# Swapping residues in an antibody against a HicA family toxin

The target is a bacterial type II toxin-antitoxin system HicA family toxin: MGKVEKVLKKWGTKPTEVSRDEVVNILKRFGFEFDFKKGSHIVVRHTKLINQANFGALGEFTVPTKKGRTVKGFYLKEILVAISIVKGDE

The starting antibody Fv, with heavy (HC) and light (LC) chains each numbered sequentially: VH: EVQLVQSGAEVKKPGSSVKVSCKASGGSFLMSGYSWVRQAPGQGLEWMGGYSPVFGKINYAQKFQGRVTITADESTSTAYMELSSLRSEDTAVYYCARARFYLKKEYGVVKLIIDYWGQGTLVTVSS VL: DIQMTQSPSSLSASVGDRVTITCRASQSGVRVLNWYQQKPGKAPKLLIYDASNLQSGVPSRFSGSGSGTDFTLTISSLQPEDFATYYCQQSSTTPWTFGQGTKLEIK

Co-folded model of the target and the binder:
Amino acid sequence: MGKVEKVLKKWGTKPTEVSRDEVVNILKRFGFEFDFKKGSHIVVRHTKLINQANFGALGEFTVPTKKGRTVKGFYLKEILVAISIVKGDE
Amino acid sequence: EVQLVQSGAEVKKPGSSVKVSCKASGGSFLMSGYSWVRQAPGQGLEWMGGYSPVFGKINYAQKFQGRVTITADESTSTAYMELSSLRSEDTAVYYCARARFYLKKEYGVVKLIIDYWGQGTLVTVSS
Amino acid sequence: DIQMTQSPSSLSASVGDRVTITCRASQSGVRVLNWYQQKPGKAPKLLIYDASNLQSGVPSRFSGSGSGTDFTLTISSLQPEDFATYYCQQSSTTPWTFGQGTKLEIK
Repeated sequence: MGKVEKVLKKWGTKPTEVSRDEVVNILKRFGFEFDFKKGSHIVVRHTKLINQANFGALGEFTVPTKKGRTVKGFYLKEILVAISIVKGDE
Repeated sequence: EVQLVQSGAEVKKPGSSVKVSCKASGGSFLMSGYSWVRQAPGQGLEWMGGYSPVFGKINYAQKFQGRVTITADESTSTAYMELSSLRSEDTAVYYCARARFYLKKEYGVVKLIIDYWGQGTLVTVSS
Repeated sequence: DIQMTQSPSSLSASVGDRVTITCRASQSGVRVLNWYQQKPGKAPKLLIYDASNLQSGVPSRFSGSGSGTDFTLTISSLQPEDFATYYCQQSSTTPWTFGQGTKLEIK
């Protein structure tokens, strides 16, 4: 089982929180773009999300972080859905 | 796009077992759910069970009383359904069905939406 | 278990007609309701997901609405290729359940 696959399965177990760097590193592997200028929130975009339900005309969503360091497990659900959309067109 | 190719038709005797395979391609096996749905001749659709590799959930419809086993081989992107103690009323077309993840935002939950179906496998149970 | 009951069980309509098929849940708790089309000898095909979202590649004459226990599939201008059986399906709780189907015949 590869490193990315292990991390995605870990996120599916609904951990309390994960590191922000882990989230960013995984999303980078799927070609997501980021905007860190909104304080503790990360704006995440991908062209395959454009006009998909929940991601709007810009194909984006926001990932709140705790003190810029961690992401609460609750927010991993939307990240997993976003990855599944991007990966589903392969 | 996503394609689901199932194993061929089978003729079985009552009391035996059948195992149907479903090879997935064109998507992410890991980031999908897989369900088995059957349709008896001239009848409607009946969900038998399903699972999701990422969420680790396997669910079976109680009607099948532990006769159904759903498994997968992630390395070959293949889902399996085995139905044991076959009876004549188990004669049906058995479909594998892929489900994508869908966020139901007002409830904060991920749901599965069946969006692709295999071609179906006819299983005939007769003496 | 949540039973899904469709109405009508069958209907005949002409090309160009507006067609409405309803689906009712036996109890509350249906948070995701989907609609499928099945032609004879073929696997079902997703039309509408989560009550009202049109699946990619499905013609815009198909639409869905409803919430709670009552859901509707509408075909705004019936075409000859719409001859099929239509199923609603709840994917909110296991076991997932389908309606008994509505057979649509084109006159």

All structures and binding outcomes here are computed predictions, not measurements.

## Step 1: HC Gly27Arg, Pro53Tyr, Phe101Asp and Val110Gly

These four swaps come out far behind the starting design in the prediction, with no reliable pose. In that parent, HC Phe101 packs against target Val81 and Ser84, and HC Val110 against target Lys77 and Val81. Aspartate brings charge to this largely nonpolar patch, while glycine removes a side chain from it. HC Gly27 and Pro53, which only graze the target, both become bulky. Any of these changes could be responsible.

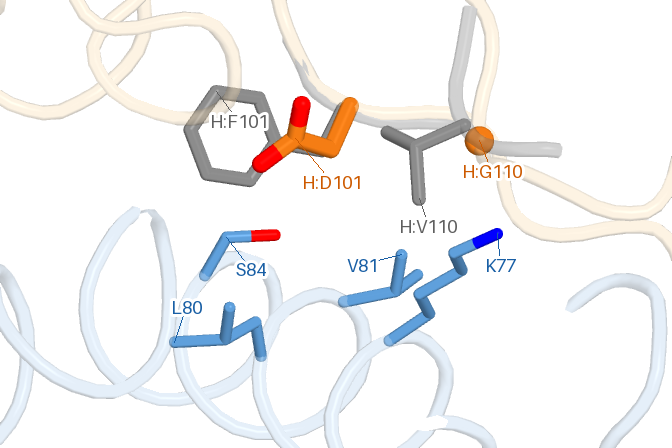
HC Phe101Asp and Val110Gly are laid onto the parent's pose near target Lys77, Leu80, Val81 and Ser84, with old side chains gray, new ones orange and target residues blue. Only one of the repeated predictions is pictured each time, with dashes for its possible hydrogen bonds; the description keeps to bonds found in a majority of the models.

## Step 2: HC Phe101Met and Leu112Phe

This pair comes out far ahead in the prediction and becomes the parent. HC Met101 keeps the phenylalanine's contacts with target Val81 and Ser84 and also reaches Leu80. A flexible nonpolar chain may follow this helix surface better than a rigid ring. HC residue 112 has no lasting target contact in either form, though it could help shape the loop, so the credit cannot be divided. Elsewhere, HC Val54 now meets target Leu8, and HC Tyr116 hydrogen-bonds to target Asp89.

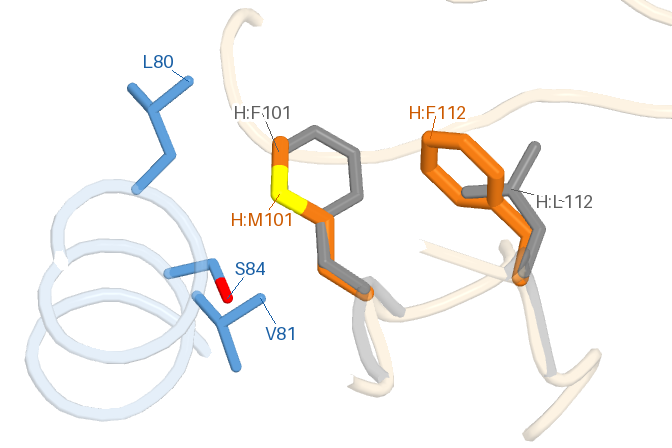
HC Phe101Met and Leu112Phe are shown with target Leu80, Val81 and Ser84.

## Step 3: HC Arg98Gln

The prediction puts this swap far behind, and the complex has no dependable pose. The parent's HC Arg98, in CDR-H3, forms a salt bridge with target Asp89. Glutamine can hydrogen-bond but is shorter and uncharged. Since nothing else changes, the arginine clearly matters to the modelled complex, probably through that charge pairing.

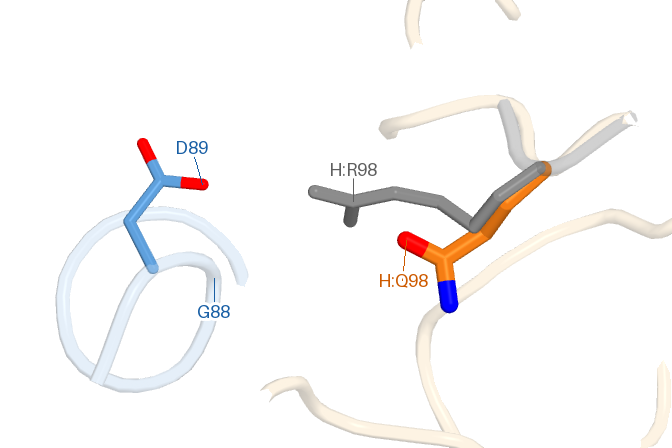
HC Arg98Gln is overlaid on the parent's pose beside target Gly88 and Asp89.

## Step 4: HC Gly108Ala

Adding a single methyl group leaves the design far behind in the prediction, without a trustworthy pose. In the parent, the backbone of HC Gly108 hydrogen-bonds to target Lys77. Alanine has the same backbone groups, so the likelier problem is crowding, or a bend in CDR-H3 that only glycine adopts easily.

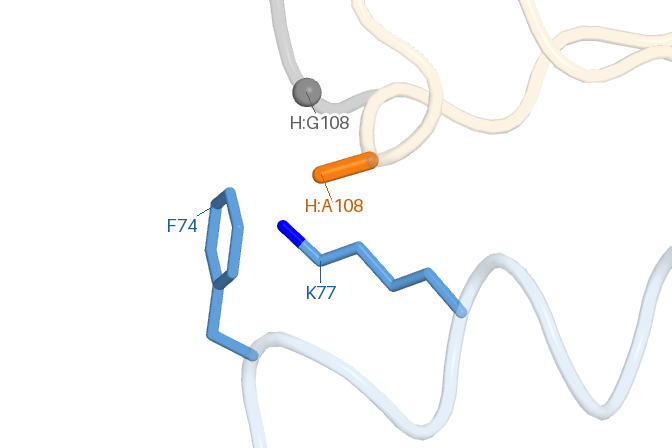
HC Gly108Ala is placed on the parent's pose near target Phe74 and Lys77.

## Step 5: HC Phe55Tyr and Arg98Ala

Together these swaps fall far behind in the prediction, and no pose is convincing. HC Phe55 normally lies against target Gly12 and Leu80, where tyrosine would add a polar hydroxyl. HC Ala98 cannot form the salt bridge with target Asp89. Losing the arginine was enough in step 3, so the tyrosine's effect is unknown.

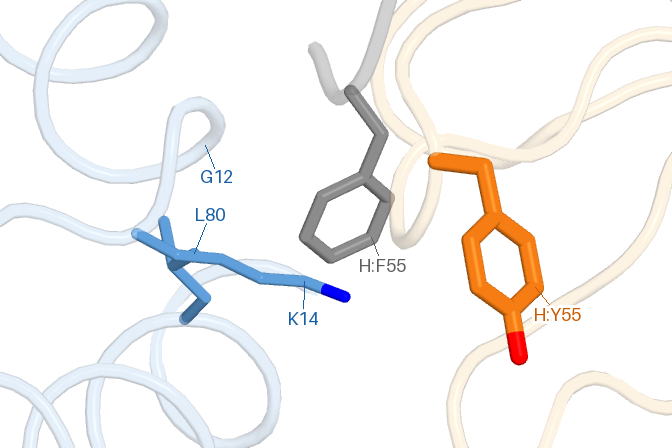
HC Phe55Tyr is superimposed on the parent's pose by target Gly12, Lys14 and Leu80.

## Step 6: HC Ser28Trp

Tryptophan comes out ahead in the prediction and is carried forward. The serine in CDR-H1 only brushes target Lys87. HC Trp28 packs against target Leu8, Phe30, Ile83 and Lys87 and hydrogen-bonds to Glu5. The indole seems well suited here, offering a broad face to nonpolar helix residues and an NH that can donate to a carboxylate.

The surroundings adjust too. HC Gly26 gains a backbone hydrogen bond with target Glu90, HC Lys105 bonds to the backbone of target Asn54, and HC Met31 shifts from target Ile83 to Leu8. HC Met101 loses target Ser84, and HC Gly108 loses its bond to target Lys77, so that bond alone probably does not explain step 4.

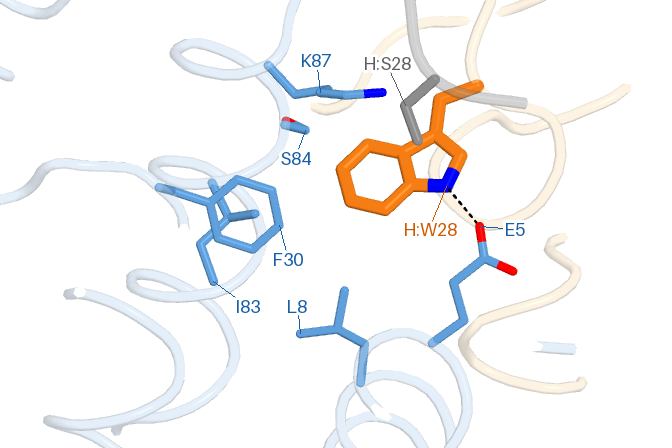
HC Ser28Trp is shown among target Glu5, Leu8, Phe30, Ile83, Ser84 and Lys87.

## Step 7: HC Trp28Ser and Met101Leu

This variant lands far behind in the prediction. HC Ser28 retains only target Lys87 from the tryptophan's contacts, and the bond between HC Gly26 and target Glu90 disappears. HC Leu101 covers target Leu80 and Val81, as methionine does, and adds Ser84. In light of step 6, removing the indole probably explains part of the loss, although the branched leucine may also fit less well.

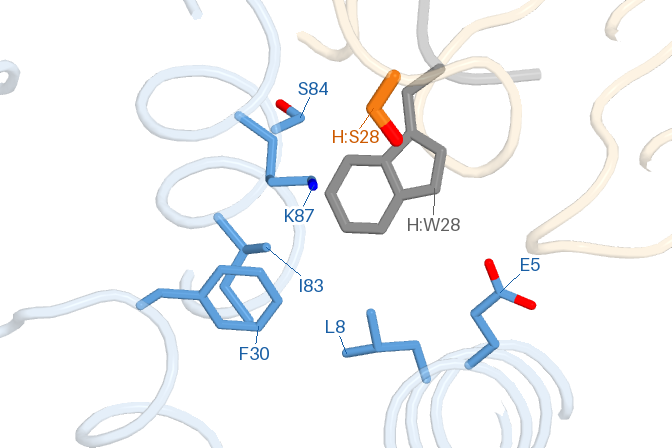
HC Trp28Ser is shown with target Glu5, Leu8, Phe30, Ile83, Ser84 and Lys87.

## Step 8: HC Tyr102Met, Leu103His, Val110Glu and Tyr116Ile

In the prediction, this CDR-H3 combination comes out far behind. HC His103 keeps the leucine's contacts, adds packing on target Asn54 and Phe55, and hydrogen-bonds to target Glu78. However, HC Glu110 loses target Val81 and packs on Lys77 without forming a salt bridge. HC Met102 gives up the tyrosine's packing on target Ala53, and HC Ile116 loses a faint touch on target Asp89. Backbone bonds to target Glu90 also vanish. Lost nonpolar packing may outweigh the histidine's gains, but no swap is isolated.

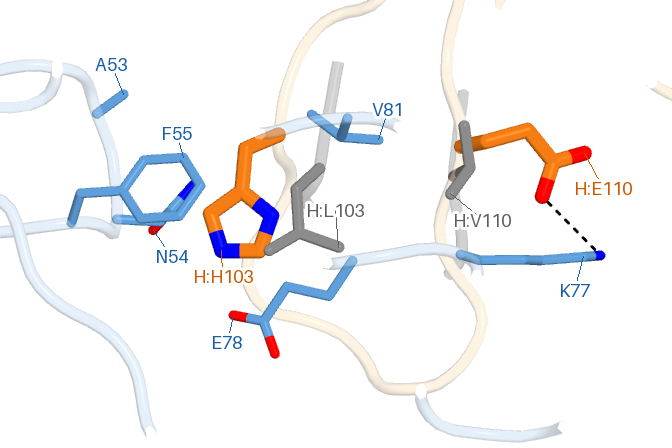
HC Leu103His and Val110Glu are shown with target Ala53, Asn54, Phe55, Lys77, Glu78 and Val81.

## Step 9: HC Phe55Tyr and Arg98Asn

The pair finishes far behind in the prediction, with no credible pose. Asparagine is polar but lacks the reach and charge that HC Arg98 offers target Asp89. That loss again obscures whether a hydroxyl is tolerated on HC Phe55, beside target Gly12 and Leu80.

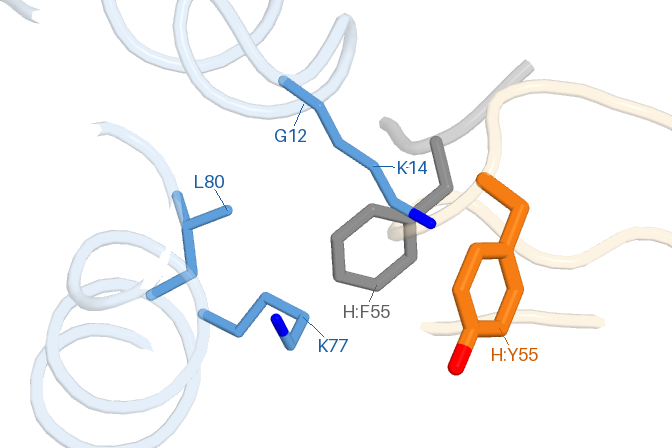
HC Phe55Tyr is laid onto the parent's pose near target Gly12, Lys14, Lys77 and Leu80.

## Step 10: HC Met31Ile, Ile58Ala, Lys105Arg and Val110Leu

These swaps leave the design far behind in the prediction. HC Met31 spans target Leu8, Leu80 and Ser84, whereas the shorter, branched isoleucine reaches only Ser84. HC Trp28 and Gly26 also lose their hydrogen bonds to the target. HC Arg105 preserves the salt bridge with target Glu78 and adds a bond to Asn54, HC Leu110 keeps the valine's partners, and HC residue 58 stays off the interface. The contacts point toward disturbed CDR-H1 packing, without proving it the cause.

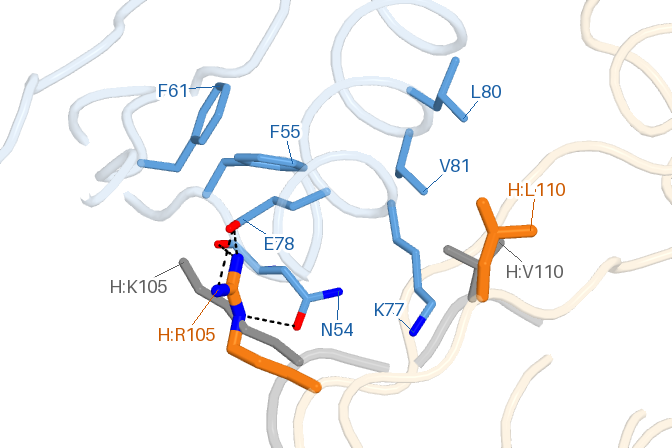
HC Lys105Arg and Val110Leu are shown with target Asn54, Phe55, Phe61, Lys77, Glu78, Leu80 and Val81.

## Step 11: HC Gly56Asp

This swap comes out about level in the prediction, and the parent is kept. Neither residue makes sustained contact with the target. Unlike HC Gly108, this CDR-H2 glycine appears to have room for a side chain, even a charged one.

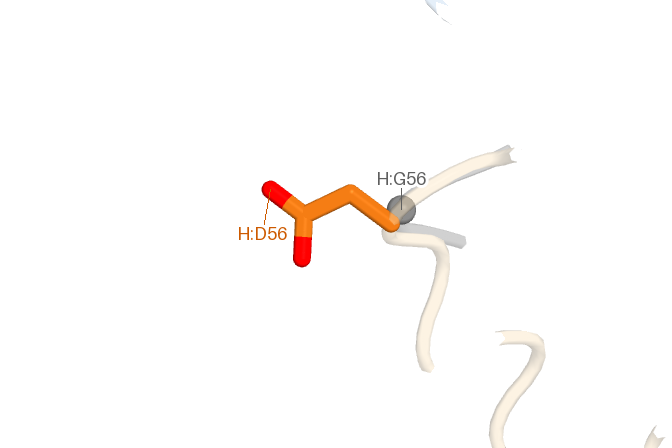
HC Gly56Asp is shown with no target residue close enough to draw.

## Step 12: LC Arg31Met

The prediction is essentially unchanged, so the swap is not kept. This CDR-L1 position does not engage the target as arginine or as methionine. Removing a charge seems to matter little here, in contrast to HC Arg98, which has a target partner.

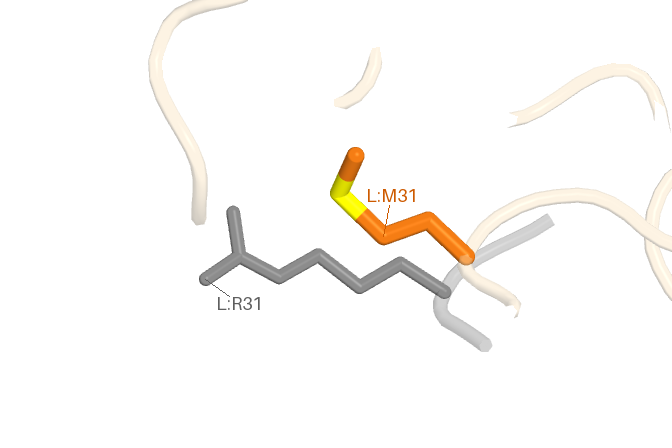
LC Arg31Met is shown, with the target too distant to appear.

## Step 13: HC Phe55Tyr and Arg98Leu

Far behind in the prediction, this variant has no reliable pose. Leucine supplies nonpolar bulk but cannot pair with target Asp89 as HC Arg98 does. The tyrosine near target Gly12 and Leu80 again accompanies loss of the arginine and cannot be judged separately.

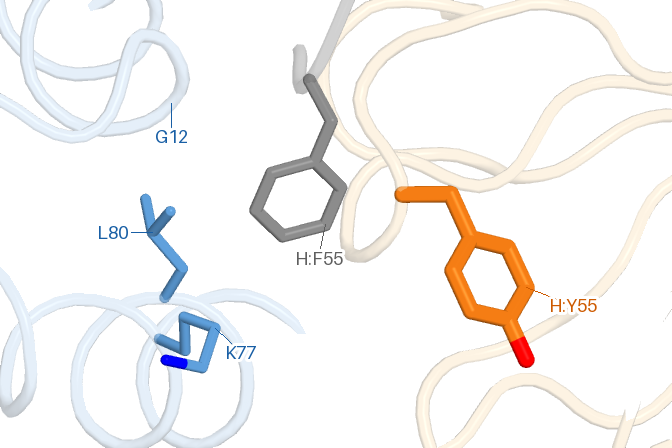
HC Phe55Tyr is overlaid on the parent's pose beside target Gly12, Lys77 and Leu80.

## Step 14: HC Gly27Glu and Gly108Val

Replacing both glycines drops the design far behind in the prediction and leaves its pose uncertain. In the parent, HC Gly27 just grazes target Asp89, which could repel a glutamate. HC Gly108 lightly touches target Lys77, and valine is bulkier than the alanine of step 4. Either swap could account for the result.

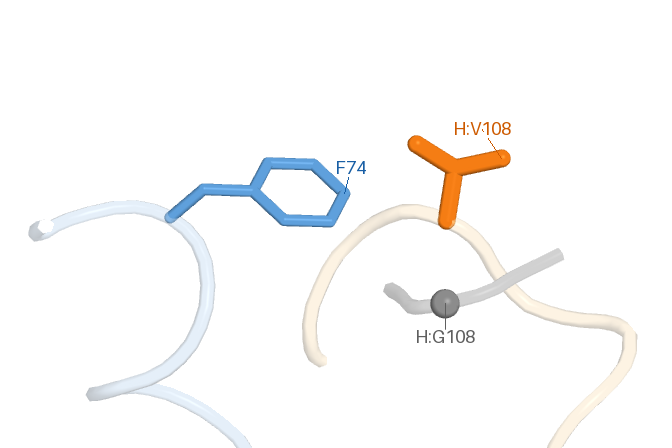
HC Gly108Val is placed on the parent's pose next to target Phe74.

## Step 15: HC Gly26Ser and Arg98Glu

The prediction places these swaps far behind, with no dependable pose. HC Glu98 would face target Asp89 with a like charge, turning attraction into repulsion. Serine might also alter the backbone geometry that lets HC Gly26 bond to target Glu90, but the charge reversal is a sufficient explanation.

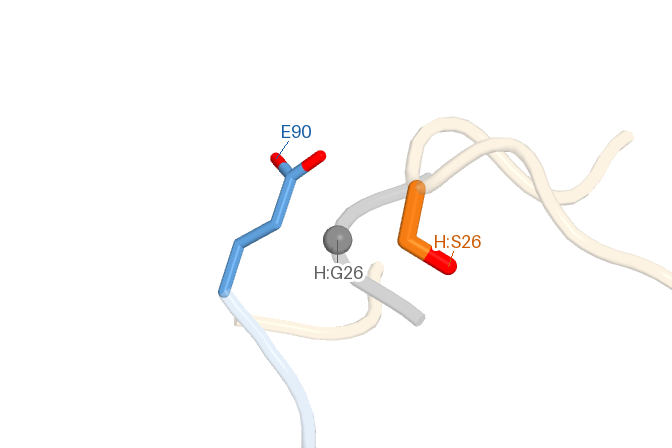
HC Gly26Ser is superimposed on the parent's pose beside target Glu90.

## Step 16: HC Leu30Ile and Val54Ala

Modest as they are, these swaps come out far behind in the prediction. HC Ile30 keeps the leucine's packing on target Glu5 and Lys9. HC Ala54 loses the valine's contact with target Leu8 and only skims Lys9 and Gly12, while HC Met31 loses target Ser84. An underfilled space at HC position 54 is plausible, though the altered branching at position 30 may contribute.

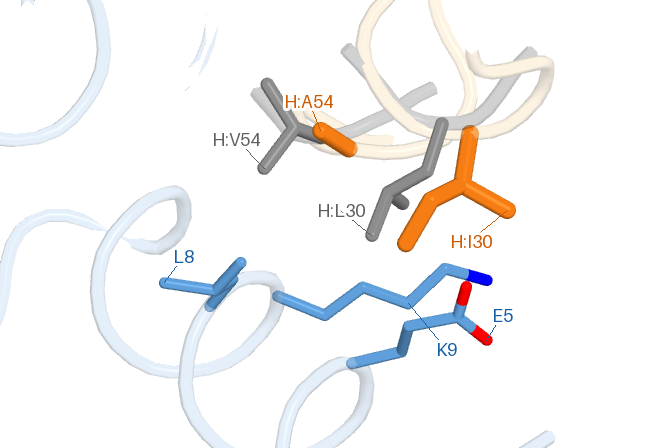
HC Leu30Ile and Val54Ala are shown against target Glu5, Leu8 and Lys9.

## Step 17: HC Ser52Glu, Val54Leu and Val110Ile, with LC Pro95Thr

This set comes out ahead in the prediction and becomes the parent. HC Leu54 extends the valine's contact with target Leu8 to Lys9 and Leu80, and HC Ile110 adds target Leu80 to Lys77 and Val81. HC Phe55 gives up target Leu80, while HC Gly108 regains its bond to target Lys77. HC residue 52 and LC residue 95 make no lasting target contact before or after. Slightly larger nonpolar side chains probably fill the space around target Leu80 better, though no swap can be credited alone.

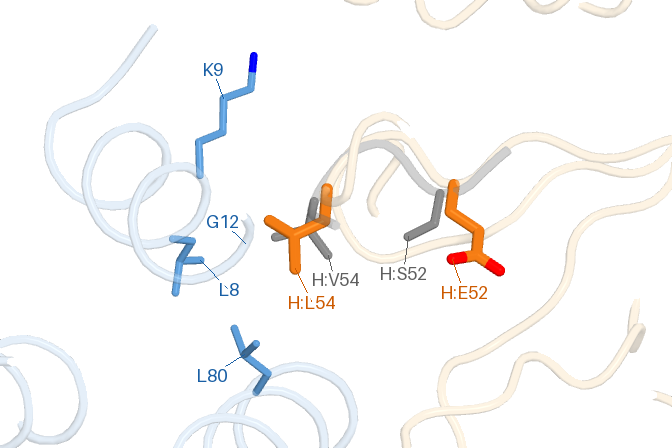
HC Val54Leu and Ser52Glu are shown with target Leu8, Lys9, Gly12 and Leu80.

## Step 18: HC Arg98Gln and Tyr102Asp

This combination falls far behind in the prediction and yields no convincing pose. HC Gln98 removes the charge paired with target Asp89, as in step 3. HC Tyr102 only brushes target Ala53, Asn54 and Val81, and any cost of putting aspartate there is masked.

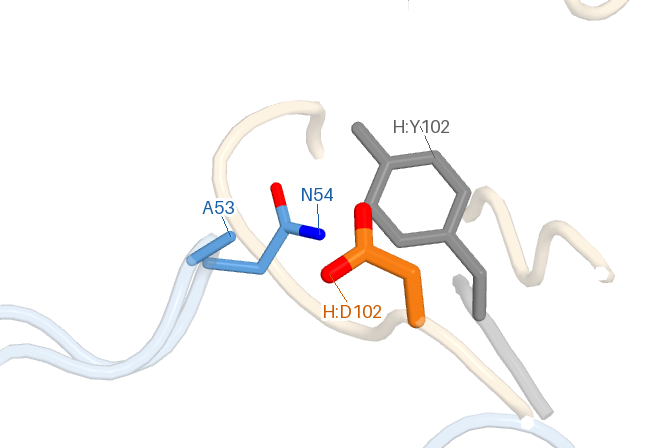
HC Tyr102Asp is laid onto the parent's pose near target Ala53 and Asn54.

## The resulting design and the target's preferences

The best design is that of step 17, far ahead of the start in the prediction and with a confidently modelled interface. It carries HC Ser28Trp, Ser52Glu, Val54Leu, Phe101Met, Val110Ile and Leu112Phe, plus LC Pro95Thr.

Its sequence is: VH: EVQLVQSGAEVKKPGSSVKVSCKASGGWFLMSGYSWVRQAPGQGLEWMGGYEPLFGKINYAQKFQGRVTITADESTSTAYMELSSLRSEDTAVYYCARARMYLKKEYGVIKFIIDYWGQGTLVTVSS VL: DIQMTQSPSSLSASVGDRVTITCRASQSGVRVLNWYQQKPGKAPKLLIYDASNLQSGVPSRFSGSGSGTDFTLTISSLQPEDFATYYCQQSSTTTWTFGQGTKLEIK

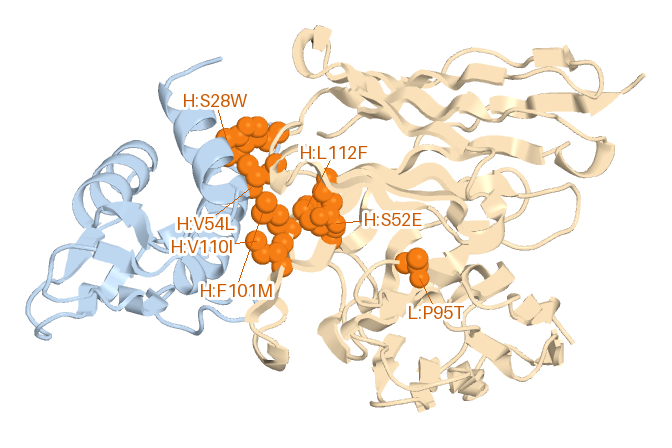
The final complex shows the target in pale blue, the binder in pale orange and side chains that differ from the start as orange spheres.

The predictions favor close nonpolar packing by the heavy chain across target Leu8, Leu80, Val81 and Ile83. Tryptophan at HC 28 is the clearest single gain, combining packing with a hydrogen bond to target Glu5. Flexible methionines at HC 31 and 101, leucine at HC 54 and isoleucine at HC 110 complete the patch, although these are tested only in combination. HC Leu30, Phe55 and Leu103 line its edges.

Around that patch, the predictions favor complementary charges: above all HC Arg98 opposite target Asp89, along with HC Lys105 opposite target Glu78 and HC Glu74 opposite target Lys9. They also favor glycine at HC 108, while the backbone of HC Gly26 pairs with target Glu90.

The changes to avoid, on these predictions, are replacing HC Arg98, adding a side chain at HC 108 and, less certainly, shrinking or charging the nonpolar residues that face the target's helices.